# Ranking variants of a minibinder against a secreted actinomycete protein

The target was a secreted protein from actinomycetes, or possibly one domain of it. Its binding site consisted mostly of β-strands and adjoining loops, with both hydrophobic and charged side chains.

Target sequence: MRSRVGTFLATSALVVGTSLTLGATDAAAADFTFSKSGVSADGSFDVKVYYGGDHAGTMEWNGDPSGSEPGDAFRVKDVLADGFGIEARMIDPTTGRSATTRGEPSPYTSGWNTGNLDEGTEVFIQVCAVKGTGAWCSIAYQGHA

Starting minibinder, 74 residues: QEENQFDKNNPPGEFHNPTEEEFLRAFRIMIRRLARKGLLRDAGLVWLMSLRNSVSPSLFEQFRRQYEELLASQ

Backbone model:
């Protein structure tokens, strides 16, 4: 005989979720968090990575060239000596572009990953803290070229 | 060293940590973009799995359910 308690709660709302705090929701994010800047008029933005609340790294995306920095470009900085590197990947467009601090002692700034995307092309960039085979990653954050 | 970022005397607007709702919405947007490009079983799966260590188990299960629903609707 199947117990109907769980099913009833689910169907009661569509509802199982509404009558329960499903919530053990906060534990997995405690080590790394990610914070995105606003997007500037040229599509540029930064992402900051925090480890236990400490600033651990930064990804910079430049939509257009500025000063000596290239446009259609991103790089990563590792700023905390915590044994983790910082790595970013362009998830869309799906061209396989990435930047990483793997194998480098902190502090370290990667070279620029550059491209030739048409102006206005939406870009989606994921940022991860990495160590060995492990990765703790953000969503893909949106800007444009 | 910050001269390579935005204007350091006028830093960019407030940095924002996504809420769970925003995280879920952002996931949905990206997974649908990949589906429209025919990349759901490929890049979409890789991207889903890339998030498994970074959110609570319950939020990851919501991601997985959305992925599977979208996959089933093809």
């Amino acid at each position: 005989m199947r117990s109907r308690v769980g099913t009833f709660l689910a169907t009661s709302a569509l509802v199982v979720g509404t009558s329960l705090t499903l919530g053990a929701t906060d534990a997995a994010a405690a080590d790394f968090t990610f914070s995105k800047s606003g997007v500037s008029a040229d599509g540029s933005f930064d992402v900051k990575v925090y480890y236990g609340g400490d600033h651990a790294g930064t990804m910079e995306w430049n939509g257009d060239p500025s000063g000596s920095e290239p446009g259609d470009a991103f790089r990563v900085k590792d700023v905390l000596a915590d044994g983790f590197g910082i790595e970013a990947r362009m998830i869309d467009p799906t061209t396989g572009r990435s930047a990483t601090t793997r194998g480098e002692p902190s502090p370290y700034t990667s070279g620029w990953n550059t491209g030739n995307l048409d102006e206005g092309t939406e870009v989606f960039i994921q940022v991860c803290a990495v160590k060995g085979t492990g990765a703790w990653c953000s969503i893909a954050y949106q800007g444009h070229a | 060293q910050e001269e390579n970022q935005f204007d350091k005397n006028n830093p960019p607007g407030e940095f924002h940590n996504p809420t769970e709702e925003e995280f879920l919405r952002a996931f949905r947007i990206m997974i649908r973009r990949l589906a429209r490009k025919g990349l759901l079983r490929d890049a979409g799966l890789v991207w889903l799995m890339s998030l498994r260590n970074s959110v609570s188990p319950s939020l990851f299960e919501q991601f997985r359910r959305q992925y599977e629903e979208l996959l089933a609707s093809q």

In the starting model, a short binder strand paired with the target backbone at K36. The binder's first helix lay against target I91, F124 and I139 and reached the acidic D92 and E122, while its second helix and the following loop met target Q126 and the stretch from A135 to A140.

All structures and binding outcomes here were predicted by a model, not measured. Each variant was built from the current lead, initially the starting design, and compared with it. Changes always refer to binder residues.

## R33G

R33G decreased predicted affinity. On the binder's first helix, R33 had formed salt bridges with target D92 and E122 and rested against F124. Glycine has no side chain to do either job and tends to loosen helices. The variant could not be placed reliably on the target, so these explanations remained inferences.

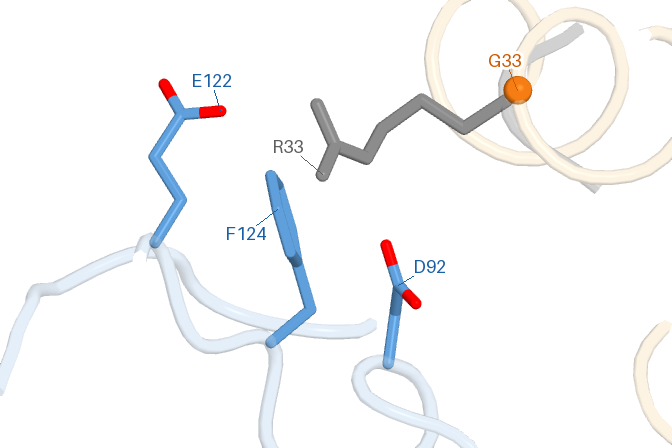
R33G laid onto the earlier pose, with the old side chain in gray, the new residue in orange and target D92, E122 and F124 in blue. Throughout, dashed lines are the polar contacts of just the one model drawn; the description keeps to bonds found in a majority of the models.

## M30H

The M30H variant ranked far worse. Binder M30, roughly a helical turn from R33, had nestled among target I91, D92 and F124. A flexible, nonpolar methionine probably suited this largely hydrophobic spot better than a rigid, polar histidine, though there was no dependable model of the new complex.

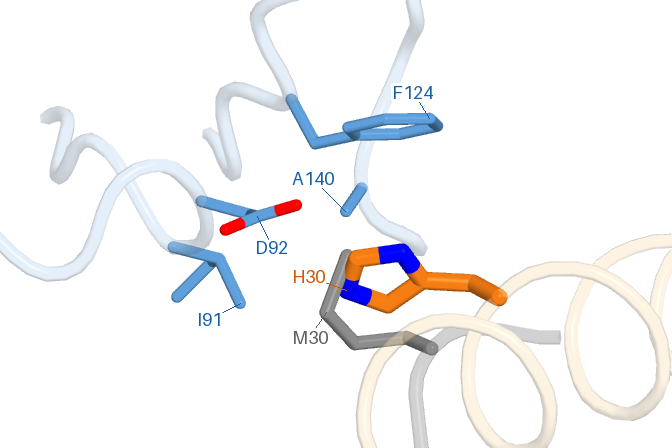
M30H beside target I91, D92, F124 and A140.

## R33A

R33A was predicted to weaken binding greatly, and left the binder's placement uncertain. Alanine favors helices but cannot reach target D92 and E122, which pointed to the missing arginine contacts, more than backbone flexibility, as the problem at this position. The contacts did not explain why alanine fared worse than glycine.

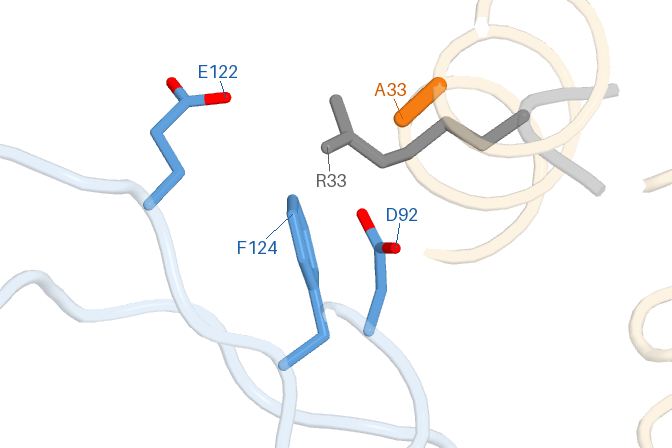
R33A with target D92, E122 and F124.

## F15Y + W47T

The calculation disfavored F15Y + W47T. F15, on the binder's strand, had lain across target S35, K36, S37, D46 and K48, while W47, on the second helix, had covered target I91, I139 and A140. Tyrosine added a hydroxyl to a closely surrounded ring, and threonine removed a broad aromatic surface. With no trustworthy pose and both changes made together, neither could be singled out.

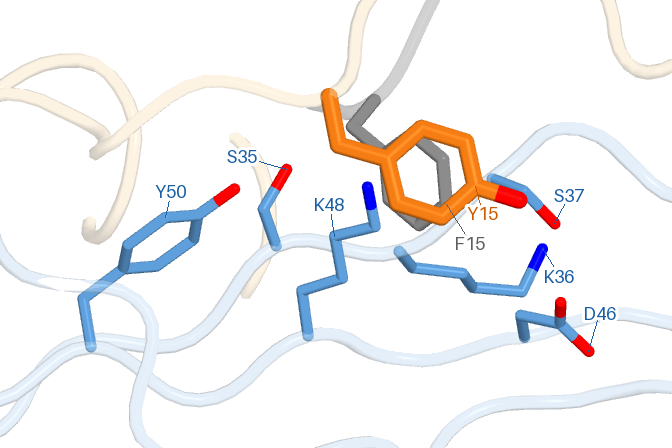
F15Y among target S35, K36, S37, D46, K48 and Y50.

## L34Y + W47T

Predicted affinity fell sharply with L34Y + W47T. Binder L34, on the first helix, had only grazed target I91 and T94, and the model could not settle where the variant sat. Both variants containing W47T had now lost ground, casting suspicion on a small, β-branched residue there, although that change was never tested alone.

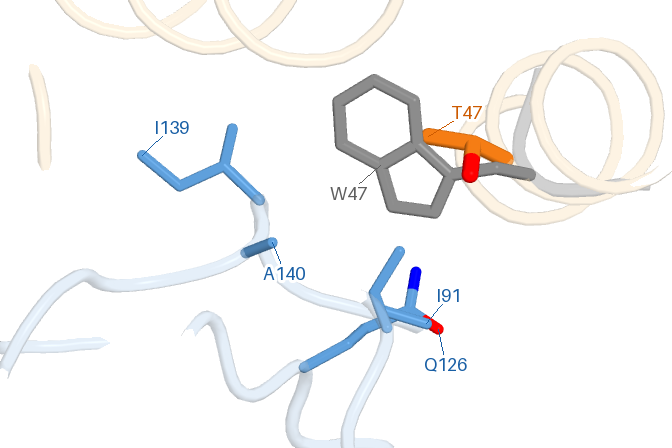
W47T laid onto the earlier pose, near target I91, Q126, I139 and A140.

## G13R + L51V

G13R + L51V ranked worse. Binder G13, in the loop before the strand, had made only glancing contact with target G38, as had second-helix L51 with target Q126 and C137 through I139. Such light contacts explained little, and the new pose was unreliable. The loop may have needed glycine's flexibility, or valine may have suited the helix less well than leucine.

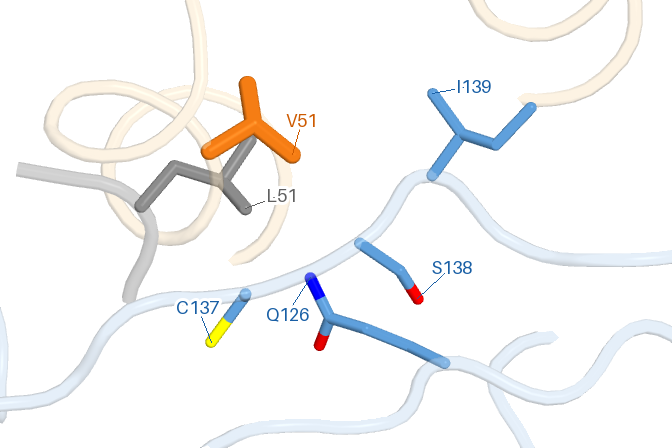
L51V near target Q126, C137, S138 and I139.

## N4H + Q5K

Predicted affinity was essentially unchanged by N4H + Q5K. Neither position in the binder's N-terminal loop had held a steady contact. In a shifted pose, H4 hydrogen-bonded to target D46 and E69, and K5 formed a salt bridge with target D42 and touched S66. Exposed polar contacts compete with water, which may be why they brought no gain. The starting design remained the current lead.

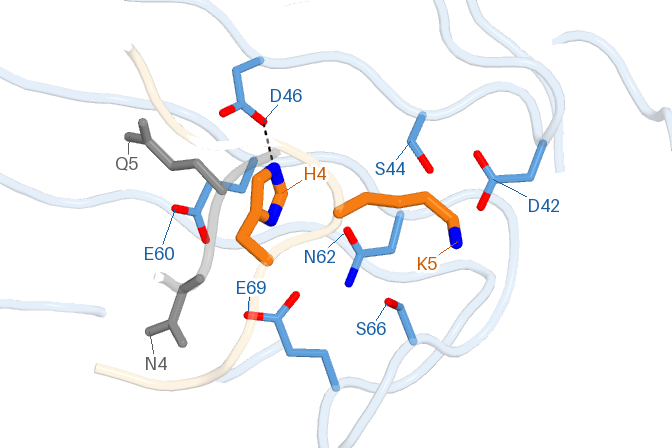
N4H + Q5K near target D42, D46, S66 and E69, with the old binder laid onto the new pose.

## H16L + R33N

H16L + R33N was far inferior by the score and gave no reliable complex. Binder H16 had bonded to target K36 backbone to backbone, which leucine could in principle also do. Asparagine at binder position 33, however, lacked the length and charge to pair with target D92 and E122. Given the earlier single changes, losing the arginine was the likelier cause.

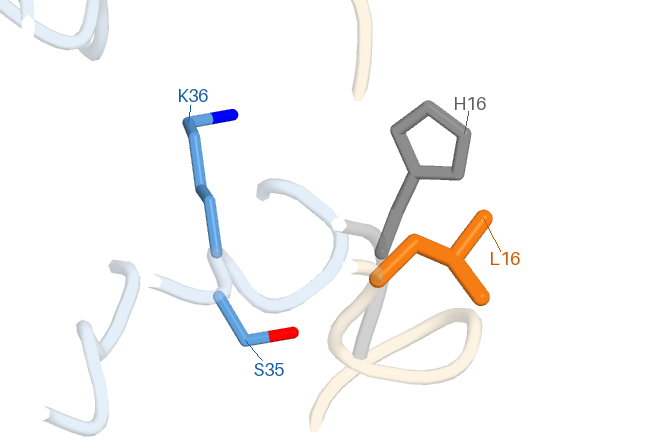
H16L laid onto the earlier pose, beside target S35 and K36.

## N17I + V46E

N17I + V46E produced a large increase in predicted affinity and became the current lead. Just after the binder's strand, N17 had merely brushed target F34 and S35, whereas isoleucine packed against S35. Position 46, on the second helix, stayed at the fringe of target R89 with either side chain.

The pose also shifted, bringing binder F6 onto target I139 and Y141, and binder D7 against target K36. Closer packing by a nonpolar residue beside the paired strands was a plausible explanation, but a contribution from glutamate near the positive target R89 could not be excluded.

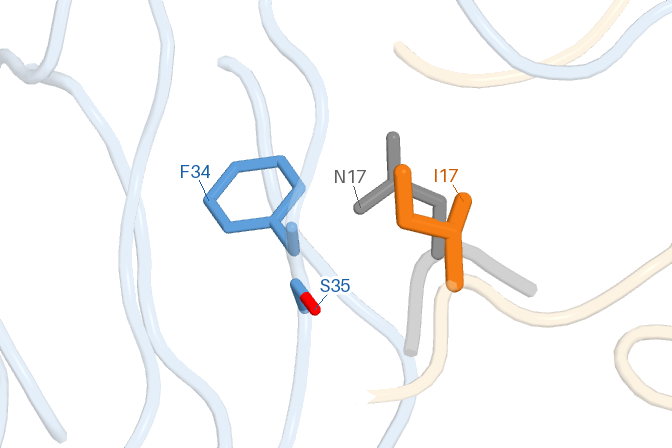
N17I beside target F34 and S35.

## I17N + N53V

I17N + N53V ranked far worse than the current lead. The restored asparagine lost the packing against target S35, and valine, in the loop after the second helix, gave up N53's hydrogen bond to the backbone of target A135. The binder moved, and its F6 and D7 lost their recent contacts. This fitted a useful role for I17, although N53V may have shared the blame.

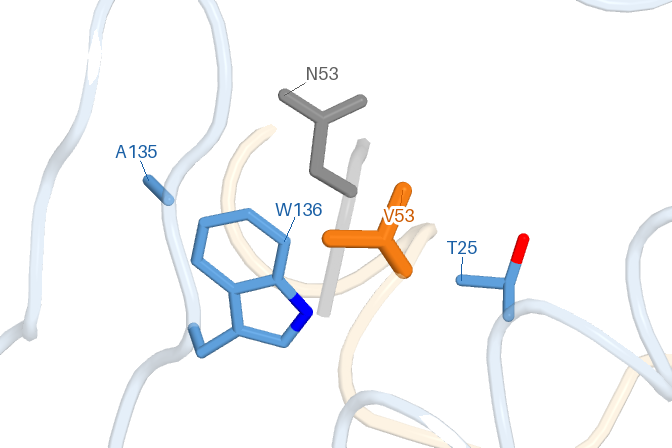
N53V near target T25, A135 and W136.

## I17V + W47M

The ranking hardly moved with I17V + W47M, and the pair was not kept. Valine, β-branched and nonpolar like isoleucine, still rested on target S35. Methionine only skimmed target I91 and A140, where tryptophan had packed. Elsewhere, binder N53 gained contact with target W136, while binder D7 lost target K36 and binder H16 lost a backbone bond to target S35. In this combination, an aromatic ring at position 47 appeared dispensable.

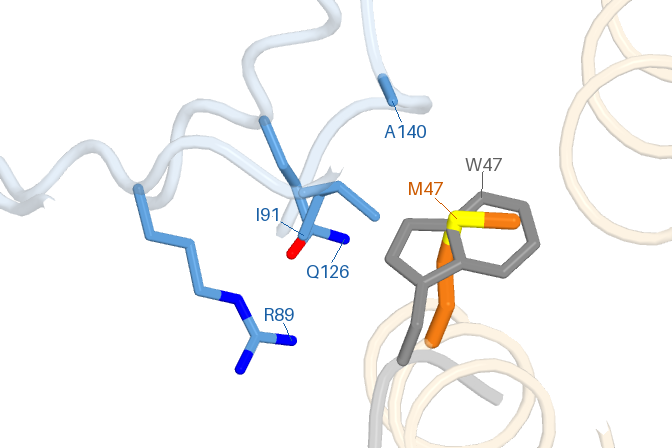
W47M with target R89, I91, Q126 and A140.

## N4E + I17P

N4E + I17P was predicted to weaken binding. In the current lead, binder N4 lay against target Q142, but glutamate found no steady partner. Proline made only faint contact with target F34 and S35, and in the shifted pose binder H16 lost its backbone bond to S35. Proline's constrained backbone may have disturbed the strand pairing, though its effect was not isolated.

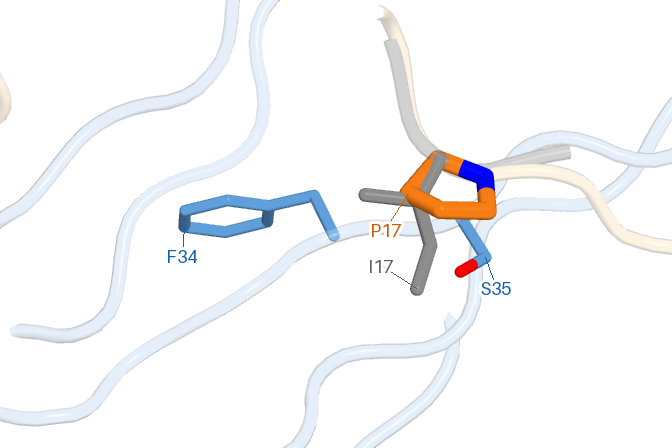
I17P next to target F34 and S35.

## A26E + K37R

A26E + K37R ranked about level with the current lead and was not carried forward. Both first-helix positions kept their roles: E26 leaned on target I139, and R37 preserved the salt bridge to target D92, as expected for an exchange of positive residues. The pose shifted and binder F6 and D7 lost contacts, at no evident net cost.

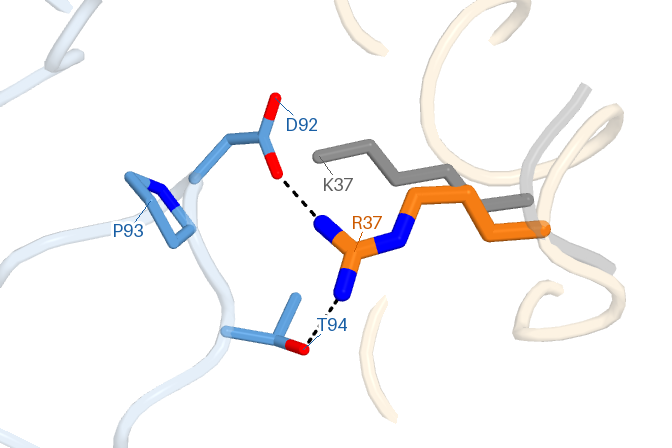
K37R beside target D92, P93 and T94.

## S50L + L51Q

The calculation strongly disfavored S50L + L51Q and found no convincing placement for it. On the second helix, S50 had hydrogen-bonded to target Q126, with L51 lying loosely near target Q126, C137 and S138. The changes reversed this polar and nonpolar pattern. The lost hydrogen bond, added bulk at position 50 or polarity at position 51 could each have contributed.

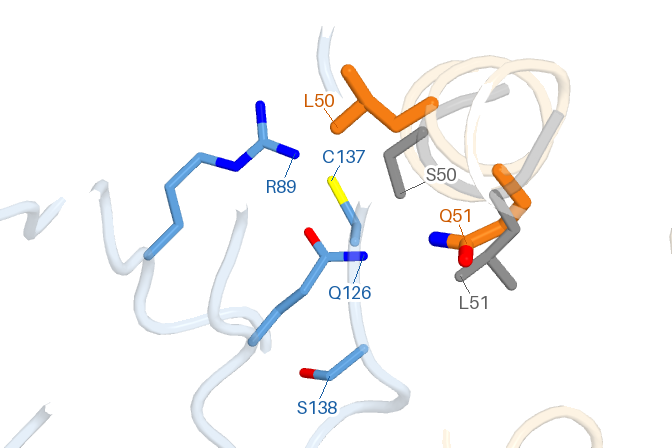
S50L + L51Q laid onto the earlier pose, near target R89, Q126, C137 and S138.

## N10V

N10V increased predicted affinity and was carried into the current lead. In the binder's N-terminal loop, asparagine had hovered near target G38 and V39, whereas valine settled against G38. Binder Q5 also gained hydrogen bonds to the backbone of target A140 and Q142, although binder H16 lost its bond to target S35. A compact nonpolar group lying over the glycine's exposed backbone may have helped position the whole loop.

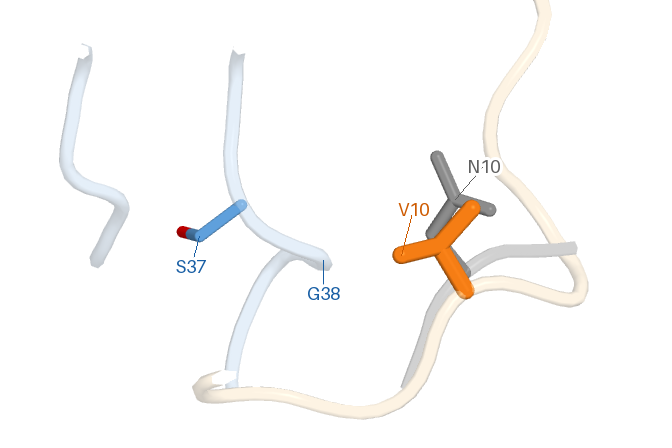
N10V near target S37 and G38, with the old binder laid onto the new pose.

## W47Y

The W47Y variant ranked better and took over as the current lead. Tyrosine kept tryptophan's packing against target I91 and A140, added Q126, and hydrogen-bonded to the A140 backbone. The pose shifted, and binder N53 met target W136. Of the residues tried here, tyrosine seemed best able to cover the hydrophobic surface while reaching a polar backbone group.

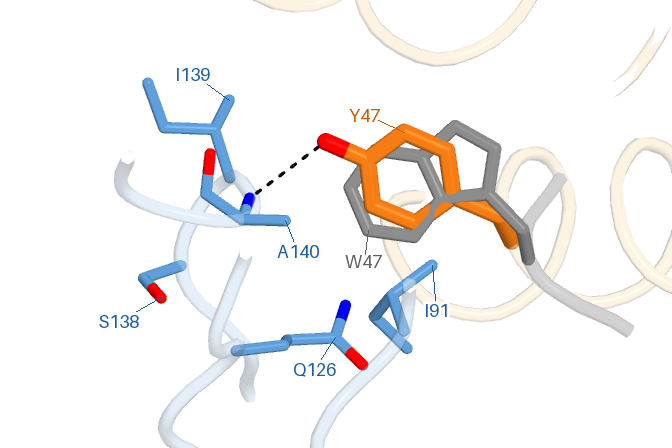
W47Y among target I91, Q126, S138, I139 and A140.

## F6A

Predicted affinity decreased with F6A. The phenylalanine, in the binder's N-terminal loop, had contacted target K36, I139 and Y141, while alanine held no lasting contact. Binder I17 and N53 also lost touch with target T33 and W136, respectively. The large ring probably helped anchor the loop across a gap that a methyl group could not span.

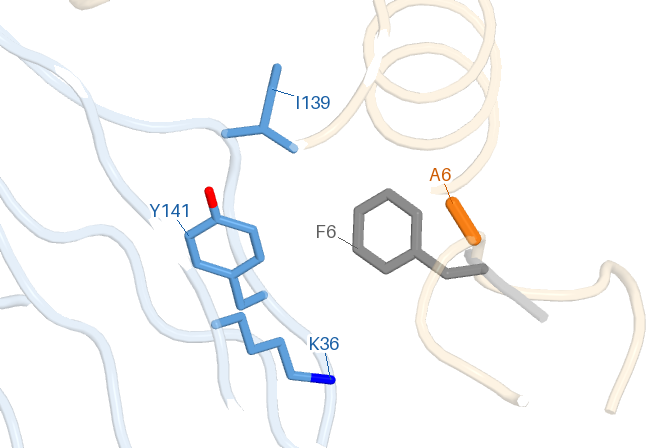
F6A with target K36, I139 and Y141.

## F23Y + E46L

F23Y + E46L was predicted to strengthen binding and became the current lead. On the first helix, Y23 lay against target I139 as phenylalanine had. Binder E46 had by now formed a salt bridge with target R89, which leucine gave up without finding another partner, and binder S54 gained packing against target W136. These contacts did not clearly explain the gain or assign it to either change, but the salt bridge was evidently expendable in this pair.

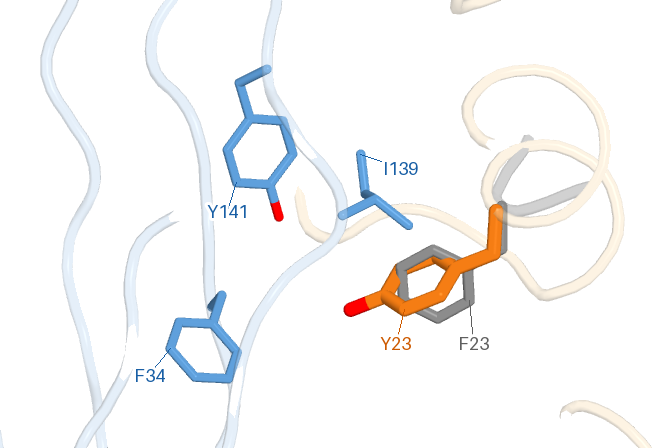
F23Y near target F34, I139 and Y141.

## A26Q + R65K

A26Q + R65K was inferior by the score and was dropped. Glutamine still touched target I139, and position 65, on the binder's third helix, had no steady target contact before or after. Binder K37 gained a hydrogen bond to the backbone of target P93, but binder Q5 lost its hold on target A140, Y141 and Q142. That loss may have mattered. Bulk alone was an unconvincing cause, since the similarly sized glutamate had been tolerated at position 26 alongside K37R.

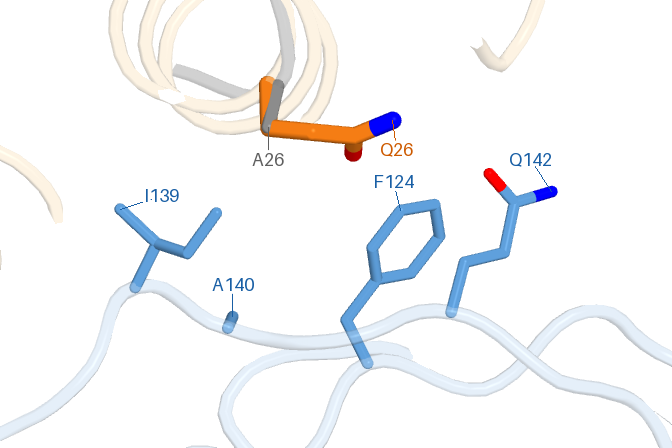
A26Q beside target F124, I139, A140 and Q142.

## The final design: N10V + N17I + F23Y + V46L + W47Y

The best design carried these five changes, with position 46 reaching leucine by way of glutamate. It ranked far better than the start, and its interface was predicted with confidence.

Final sequence: QEENQFDKNVPPGEFHIPTEEEYLRAFRIMIRRLARKGLLRDAGLLYLMSLRNSVSPSLFEQFRRQYEELLASQ

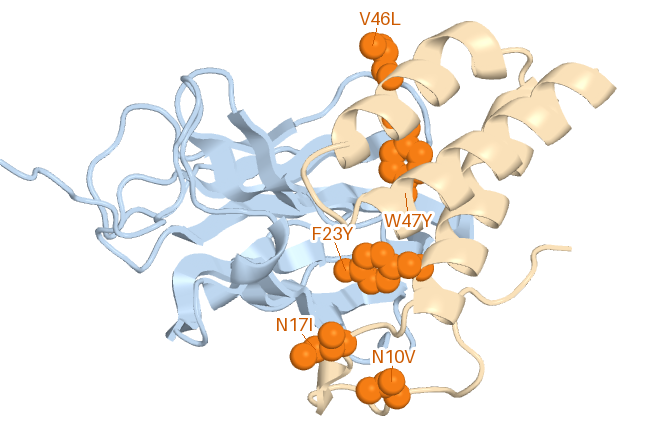
The final complex, with the target in pale blue, the binder in pale orange and the side chains that differ from the start as orange spheres.

## What the predictions favored at this site

On the binder's first helix, the predictions favored a flexible, nonpolar M30 against target I91 and F124, and a long, positive R33 reaching target D92 and E122. Position 37 paired with target D92 as either lysine or arginine, and an aromatic residue at 23 covered target I139. On the second helix, tyrosine was preferred at 47, where it combined packing with a hydrogen bond to the target backbone. The small, polar S50 and S54 bonded to target Q126 and C137, though neither was tested alone.

Along the target's S35 to G38 stretch, the favored design used backbone pairing, with binder F15 spread over the neighboring strands. Nonpolar residues were preferred in the flanking binder loops: a large ring at 6, valine at 10 and, on the evidence of paired changes, isoleucine or valine at 17.

The clearest things to avoid were shortening R33 or F6 and placing histidine at 30. Threonine at 47, proline or asparagine at 17, and reversed polarity at 50 and 51 were also disfavored, although each was seen only in variants with more than one change.